Biochemist: Our target is a RelE/ParE family toxin from a type II toxin-antitoxin system in Cytophagales, and the binder is a 92-residue minibinder.

The target sequence is: MEFIIKYHKAADKELSKLQPSLQLEIIKLVKGLAQNPKPTGYKKLKGYKSQRTPGKECFRIRFRNYRIIYTVDDEIITIEIIKIAHRREVYTH

The starting binder is: QIDEYKRRIKKASGDEKIELSRQGAKLSLALIQKLQRKFDDNGDDKEKNDPVRKEAKYAYEFLHSIYIYLANEGEEFFNLFEQGAKAFAKMQ

Backbone model:
């Protein structure tokens, strides 16, 4: 089953600030989640809370020094990309 | 013209908005590729290439915004976005 990929407005803004080649590589990685929401190297973020997606369970994948935080909703078959940040900044407000 | 497509897309909804977005993306890509050729022809001439980079950035930003919009609508457009991103990166 293939998930629909959506980008939260804030994650799109974070992505748009990166160099174009880096944007492309991250978009490719994100597209892979549609076929496999829990790829090699994923992590479930227990206890993580985001104002961008209140009450939803969050997951994380890595790309270089960046972290991509996303949700998986099995009821509507949707993945939402909620944060794209450098590893040092990913858990800051 | 990118500005005309921006205005039309903003006013549109439903399938019309998706179709205009696809057309705008194709226009953006064609412009980016034309600017890449001009960039290459100009060589190291910074005065000629500064405005080329500026126009290419504007076109790329429009293409990026269209890609995210279409992705959020469940519409696949990655191949054209990839071409534009690669072309723009070469001018940076």

Where do they meet?

Structural biologist: The site combines a target strand, Ile5 to Tyr7, with a helical surface running from Asp12 to Lys31. It offers nonpolar side chains, including Leu15, Pro20, Leu24 and Ile27, alongside polar Ser16 and Gln23, acidic Asp12, and basic Lys28 and Lys31. The binder covers it with helices 3 and 4 and the loop between them. Every structure and outcome here is computed, not measured.

Biochemist: Let's compare each mutant with the best design so far, which we'll call the reference. What does Ile68 to Val do, in binder helix 3?

Structural biologist: It comes out far behind in the prediction. Valine still touches the target's Tyr7 and Asp12, as isoleucine does, but binder His64 loses contact with target Ser16. Valine is only a carbon smaller, so the fit here may be exacting, though the contacts hardly explain so large a drop.

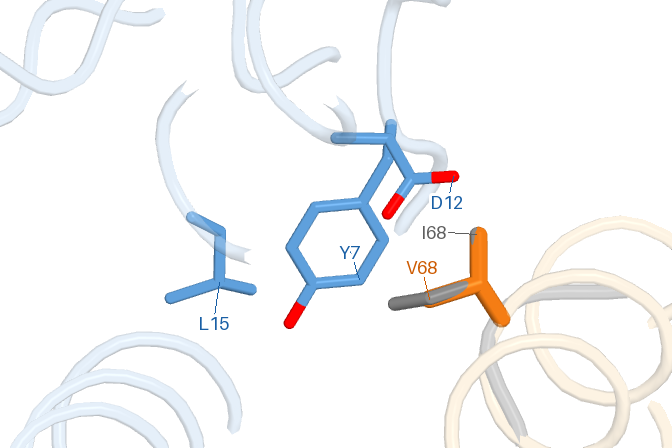
Binder Ile68 to Val, with the old side chain in gray, the new one in orange, and target Tyr7, Asp12 and Leu15 in blue. Dashes in these pictures mark polar contacts in a single prediction; the discussion ignores those that don't recur across predictions.

Biochemist: And Glu82 to Tyr, in helix 4?

Structural biologist: That swap is computed to be strongly unfavorable. The glutamate lies against target Leu24 and forms a salt bridge with Lys28. The mutant cannot be placed reliably on the target, so it is only an inference that losing the charge is to blame.

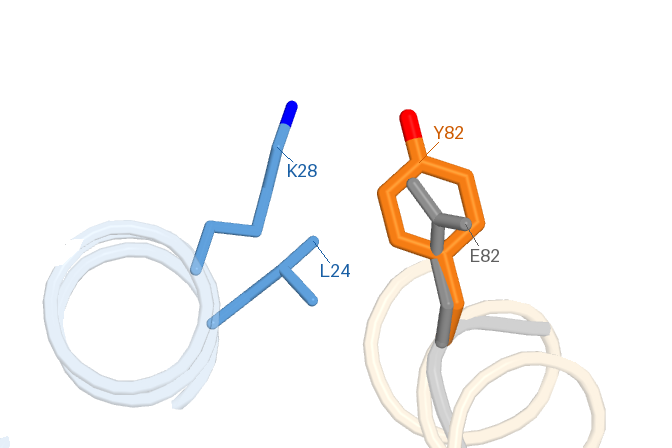
Binder Glu82 to Tyr, with target Leu24 and Lys28.

Biochemist: What about Glu76 to Asp, in the loop?

Structural biologist: It comes out ahead in the prediction and becomes the reference. Either acid pairs with target Lys31, and the shorter one may hold that salt bridge with less floppiness. The contacts don't show why it gains, since binder Tyr60 actually stops leaning on target Gln23, and binder Lys86 leaves target Leu24.

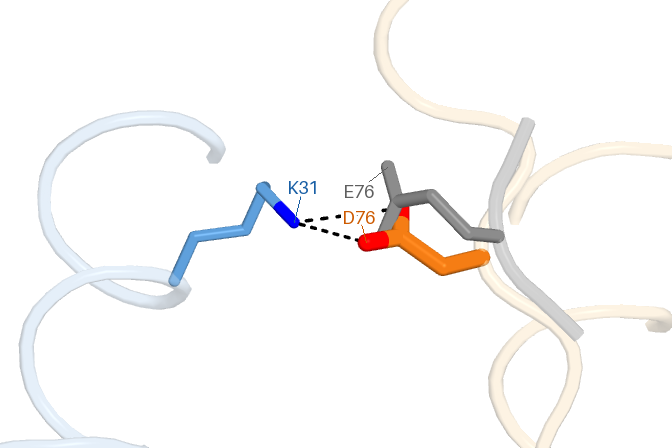
Binder Glu76 to Asp, beside target Lys31.

Biochemist: With Asp76 carried forward, how does Ile68 to Glu fare?

Structural biologist: The prediction puts it far behind. No dependable bound arrangement emerges. Isoleucine rests against target Tyr7 and Asp12, so I suspect that an acid in its place is repelled by the aspartate.

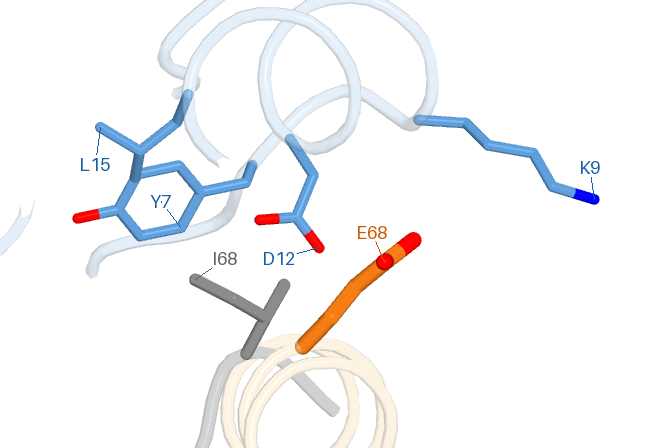
Binder Ile68 to Glu, with target Tyr7, Lys9, Asp12 and Leu15.

Biochemist: How about Glu82 to Met?

Structural biologist: This is computed to be very unfavorable. Methionine keeps the contact with target Leu24 but cannot form the salt bridge to Lys28. Binder Phe78 and Phe81 also come away from Leu24, and binder His64 loses its hydrogen bond to target Gln23. Together with the tyrosine mutant, this suggests that position 82 needs its negative charge.

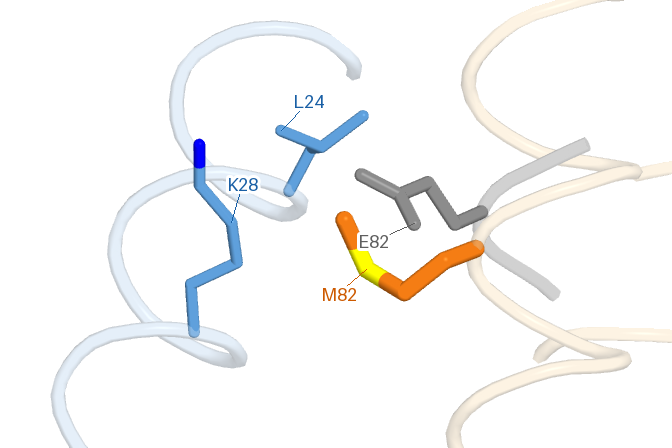
Binder Glu82 to Met, near target Leu24 and Lys28.

Biochemist: What happens with Ile68 to Tyr?

Structural biologist: It falls far behind in the prediction, with no trustworthy placement to inspect. The ring may be too bulky for the space isoleucine fills beside target Tyr7 and Asp12. Smaller, charged and larger side chains all do poorly, which points to a need for a particular nonpolar shape.

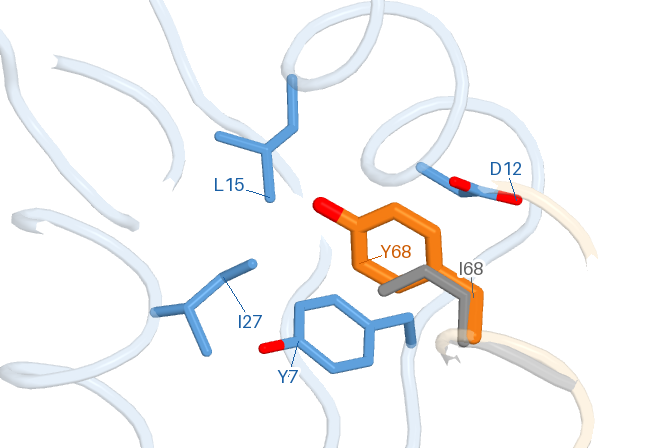
Binder Ile68 to Tyr, with target Tyr7, Asp12, Leu15 and Ile27.

Biochemist: And Asn72 to Trp, further along helix 3?

Structural biologist: That mutant is computed to be highly unfavorable. Asparagine touches target Lys6 and hydrogen bonds to the backbone of Tyr7, tying the helix to the strand. The mutant's position is uncertain, but a big indole probably cannot reproduce the small amide's bonding geometry.

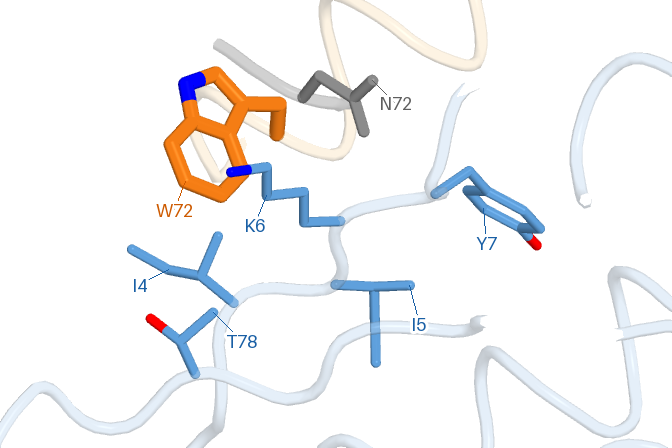
Binder Asn72 to Trp, with target residues including Ile5, Lys6 and Tyr7.

Biochemist: What does Phe88 to Trp do, in helix 4?

Structural biologist: In the prediction it ends up far behind. Either ring sits against target Pro20, so the contacts leave the result unexplained. Prolines often pair well with aromatic faces, but perhaps this spot cannot comfortably take the larger ring.

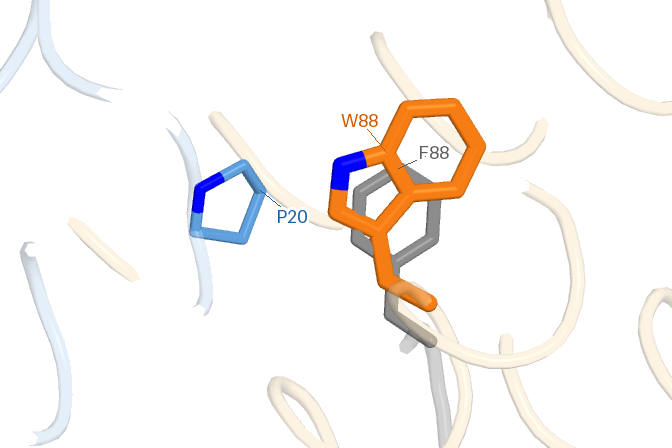
Binder Phe88 to Trp, beside target Pro20.

Biochemist: Back in the loop, what about Asp76 to Asn?

Structural biologist: It is computed to be unfavorable. The salt bridge to target Lys31 dwindles to a glancing contact, and binder His64 loses its hydrogen bonds to target Asp12 and Gln23. Asparagine is nearly the same shape as aspartate, so the missing charge is the likely cause.

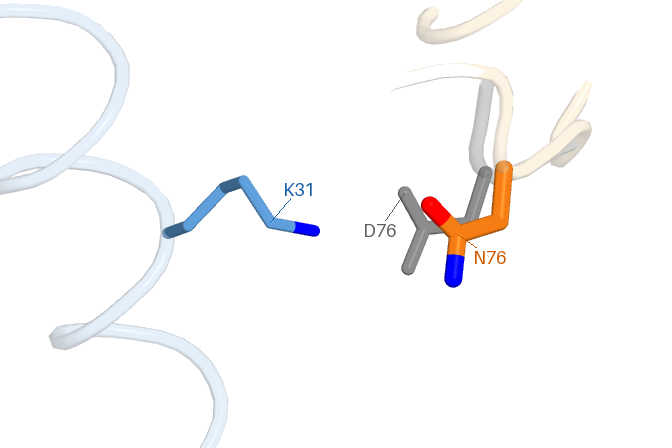
Binder Asp76 to Asn, with target Lys31.

Biochemist: How does Phe78 to Leu compare, in helix 4?

Structural biologist: It comes out about level in the prediction, so the reference keeps Phe78. The ring spans target Leu24, Ile27, Lys28 and Lys31, whereas leucine reaches only the lysines, and binder Glu82 settles against Lys28. The ring's full reach seems dispensable.

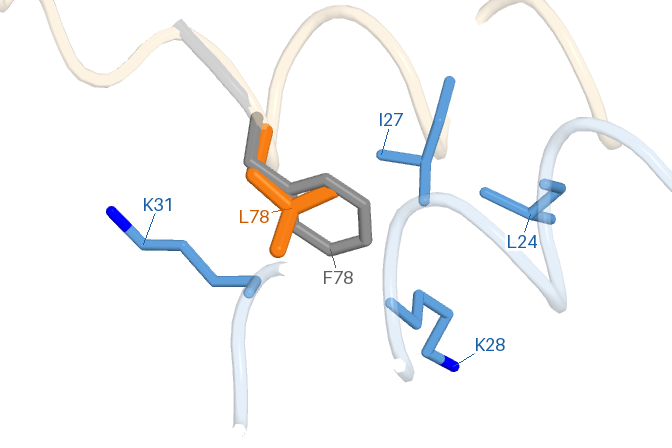
Binder Phe78 to Leu, with target Leu24, Ile27, Lys28 and Lys31.

Biochemist: And Asp76 to Gln?

Structural biologist: This swap is computed to be strongly unfavorable. Glutamine only grazes target Lys31, where aspartate makes a salt bridge. Both neutral amides give up that pairing, which supports a need for an acid, although it doesn't tell us why glutamine costs more.

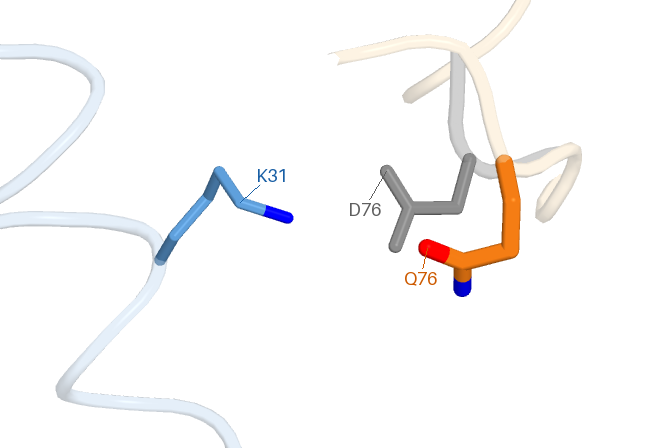
Binder Asp76 to Gln, near target Lys31.

Biochemist: What comes of His64 to Phe, in helix 3?

Structural biologist: It is computed to be favorable, and this mutant becomes the reference. Histidine hydrogen bonds to target Asp12 and Gln23 and touches Leu15. Phenylalanine gives up those bonds and lies across Leu15, Ser16 and Gln23. Binder Asn72 also gains a backbone hydrogen bond to target Lys6, and binder Lys86 returns to target Leu24. Covering this patch with a nonpolar ring may be worth more than polar bonds that water could also supply.

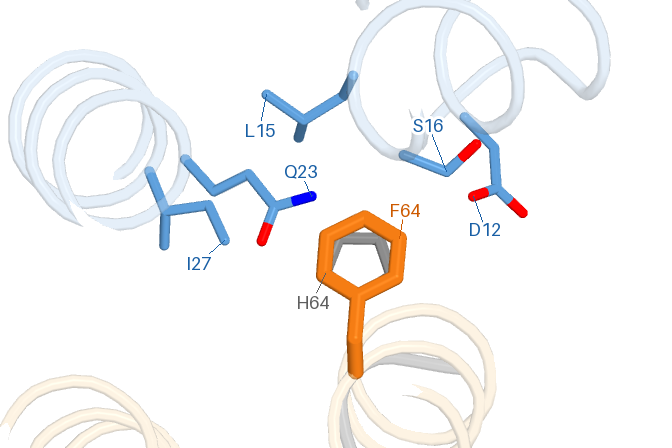
Binder His64 to Phe, with target Asp12, Leu15, Ser16, Gln23 and Ile27.

Biochemist: So the reference now has Phe64 and Asp76. What about Tyr67 to Trp, also in helix 3?

Structural biologist: That comes out behind in the prediction. Tryptophan keeps tyrosine's contact with target Ile27 and adds Tyr7, but binder Asn72 no longer rests against target Lys6, nor binder Lys86 against target Leu24. The larger ring may win its extra contact by disturbing the fit elsewhere.

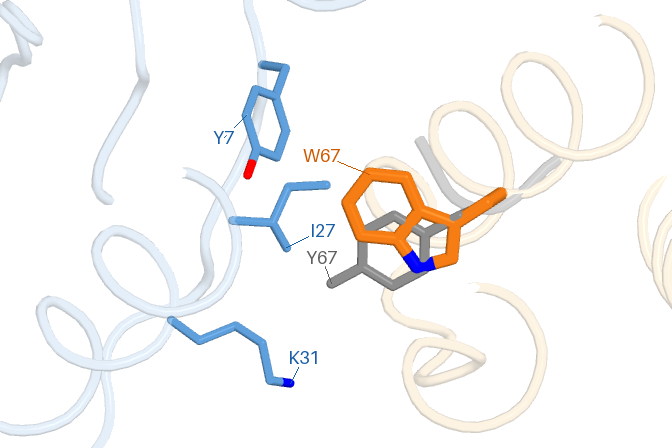
Binder Tyr67 to Trp, with target Tyr7, Ile27 and Lys31.

Biochemist: How does Ile68 to Glu behave on this reference?

Structural biologist: It is again computed to be very unfavorable, this time with a structure to examine. Glutamate touches target Tyr7 and Asp12, like isoleucine, but brings its negative charge close to the aspartate's. Binder Asn72 also loses its snug fit against target Lys6 and Tyr7. That is consistent with charge repulsion unsettling this end of the interface.

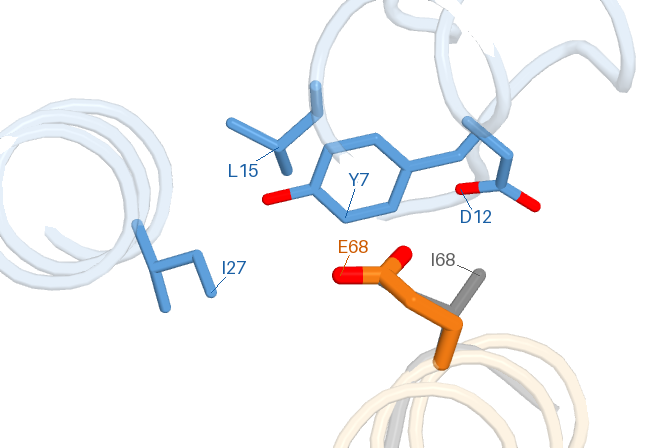
Binder Ile68 to Glu, with target Tyr7, Asp12, Leu15 and Ile27.

Biochemist: And Phe78 to Val?

Structural biologist: The prediction has it roughly even, and the reference stands. Of the target residues under the ring, valine retains only Lys31, while binder Glu82 again leans on target Lys28. Even a small nonpolar side chain appears sufficient here.

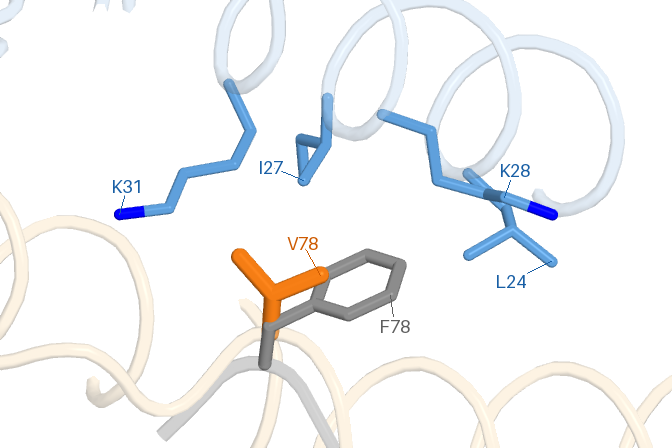
Binder Phe78 to Val, near target Leu24, Ile27, Lys28 and Lys31.

Biochemist: What about Phe78 to Glu?

Structural biologist: It lands far behind in the prediction. Glutamate forms a salt bridge with target Lys31 but loses Leu24, Ile27 and Lys28. Valine sheds the same contacts without penalty, so the charge is the likelier problem. An acid may be costly beside that nonpolar patch, or near the binder's own Asp76 and Glu82.

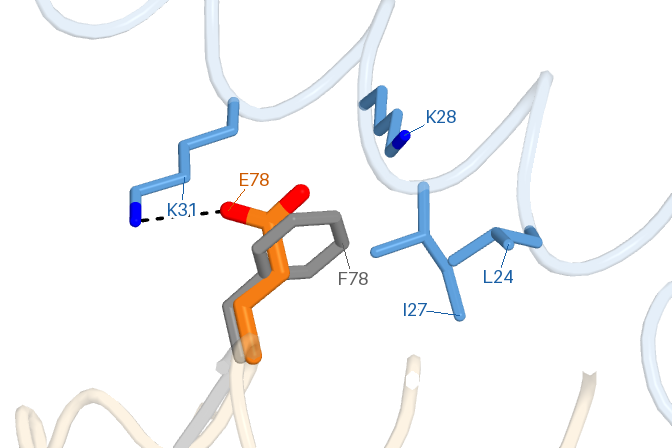
Binder Phe78 to Glu, with target Leu24, Ile27, Lys28 and Lys31.

Biochemist: How does Phe64 to Ser turn out?

Structural biologist: It is computed to be unfavorable. Where the ring covers target Leu15, Ser16 and Gln23, serine merely brushes Gln23. It is presumably too small to fill that part of the interface.

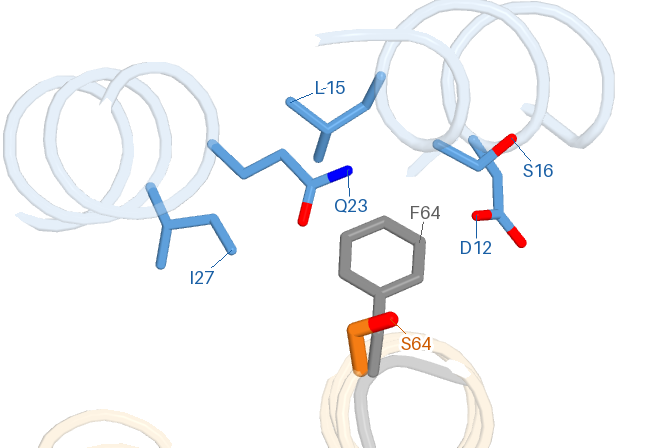
Binder Phe64 to Ser, with target Asp12, Leu15, Ser16, Gln23 and Ile27.

Biochemist: And Phe78 to Ile?

Structural biologist: That is computed to be about neutral, so Phe78 stays. Isoleucine loses target Leu24 but keeps Ile27, Lys28 and Lys31. Like leucine and valine, it suggests that nonpolar character matters more here than exact shape.

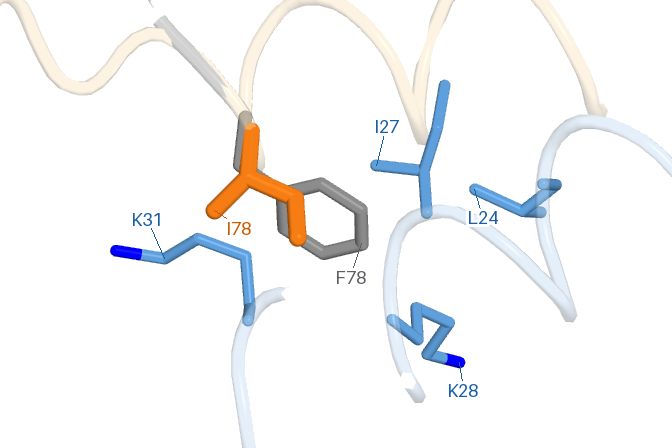
Binder Phe78 to Ile, beside target Leu24, Ile27, Lys28 and Lys31.

Biochemist: What does Phe64 to Trp give?

Structural biologist: It comes out about level in the prediction and isn't carried forward. Tryptophan keeps the contacts with target Leu15, Ser16 and Gln23, reaches Ile27 and hydrogen bonds to Asp12. Binder Ala71 also meets target Tyr7, but binder Asn72 loses its backbone hydrogen bond to target Lys6. The gains and the loss may offset each other.

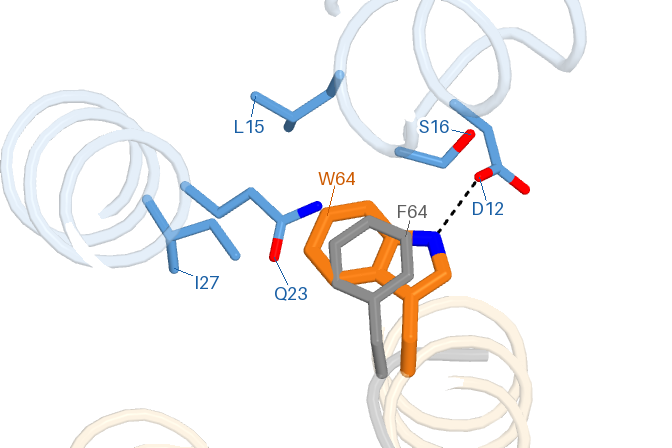
Binder Phe64 to Trp, with target Asp12, Leu15, Ser16, Gln23 and Ile27.

Biochemist: Which design is best overall?

Structural biologist: The one combining Glu76 to Asp with His64 to Phe. It comes out far ahead of the start in the prediction, and its interface is modelled with confidence.

Its sequence is: QIDEYKRRIKKASGDEKIELSRQGAKLSLALIQKLQRKFDDNGDDKEKNDPVRKEAKYAYEFLFSIYIYLANEGEDFFNLFEQGAKAFAKMQ

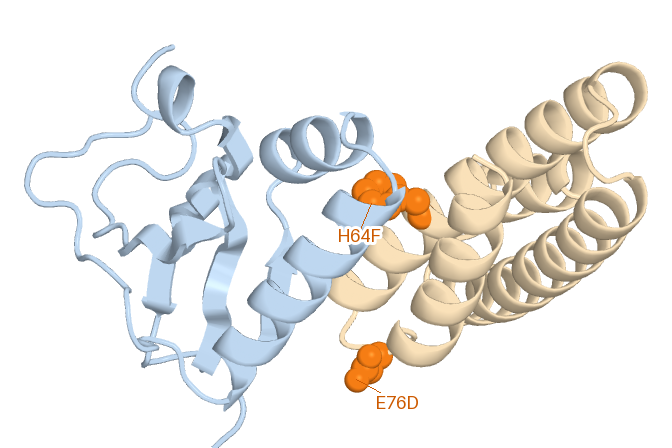
The whole final complex, with the target in pale blue, the binder in pale orange, and the changed side chains, Phe64 and Asp76, as orange spheres.

Biochemist: So what does this target want from a binder?

Structural biologist: The predictions favor well-fitted nonpolar contacts, with acids facing the target's lysines. On binder helix 3, that means phenylalanine or tryptophan at 64 over target Leu15, Ser16 and Gln23, tyrosine at 67 against target Ile27, isoleucine at 68 beside target Tyr7 and Asp12, and asparagine at 72 bonding to the strand. Aspartate at 76 and glutamate at 82 pair with target Lys31 and Lys28, respectively. On helix 4, phenylalanine at 88 suits target Pro20, while 78 accepts phenylalanine, leucine, isoleucine or valine. Binder Tyr60, Phe81, Ala85 and Lys86 also line the interface, but no swap tests them.

The predictions argue against removing the charge at 76 or 82, putting an acid at 68 or 78, resizing Ile68, shrinking 64 to serine, or placing tryptophan at 67, 72 or 88.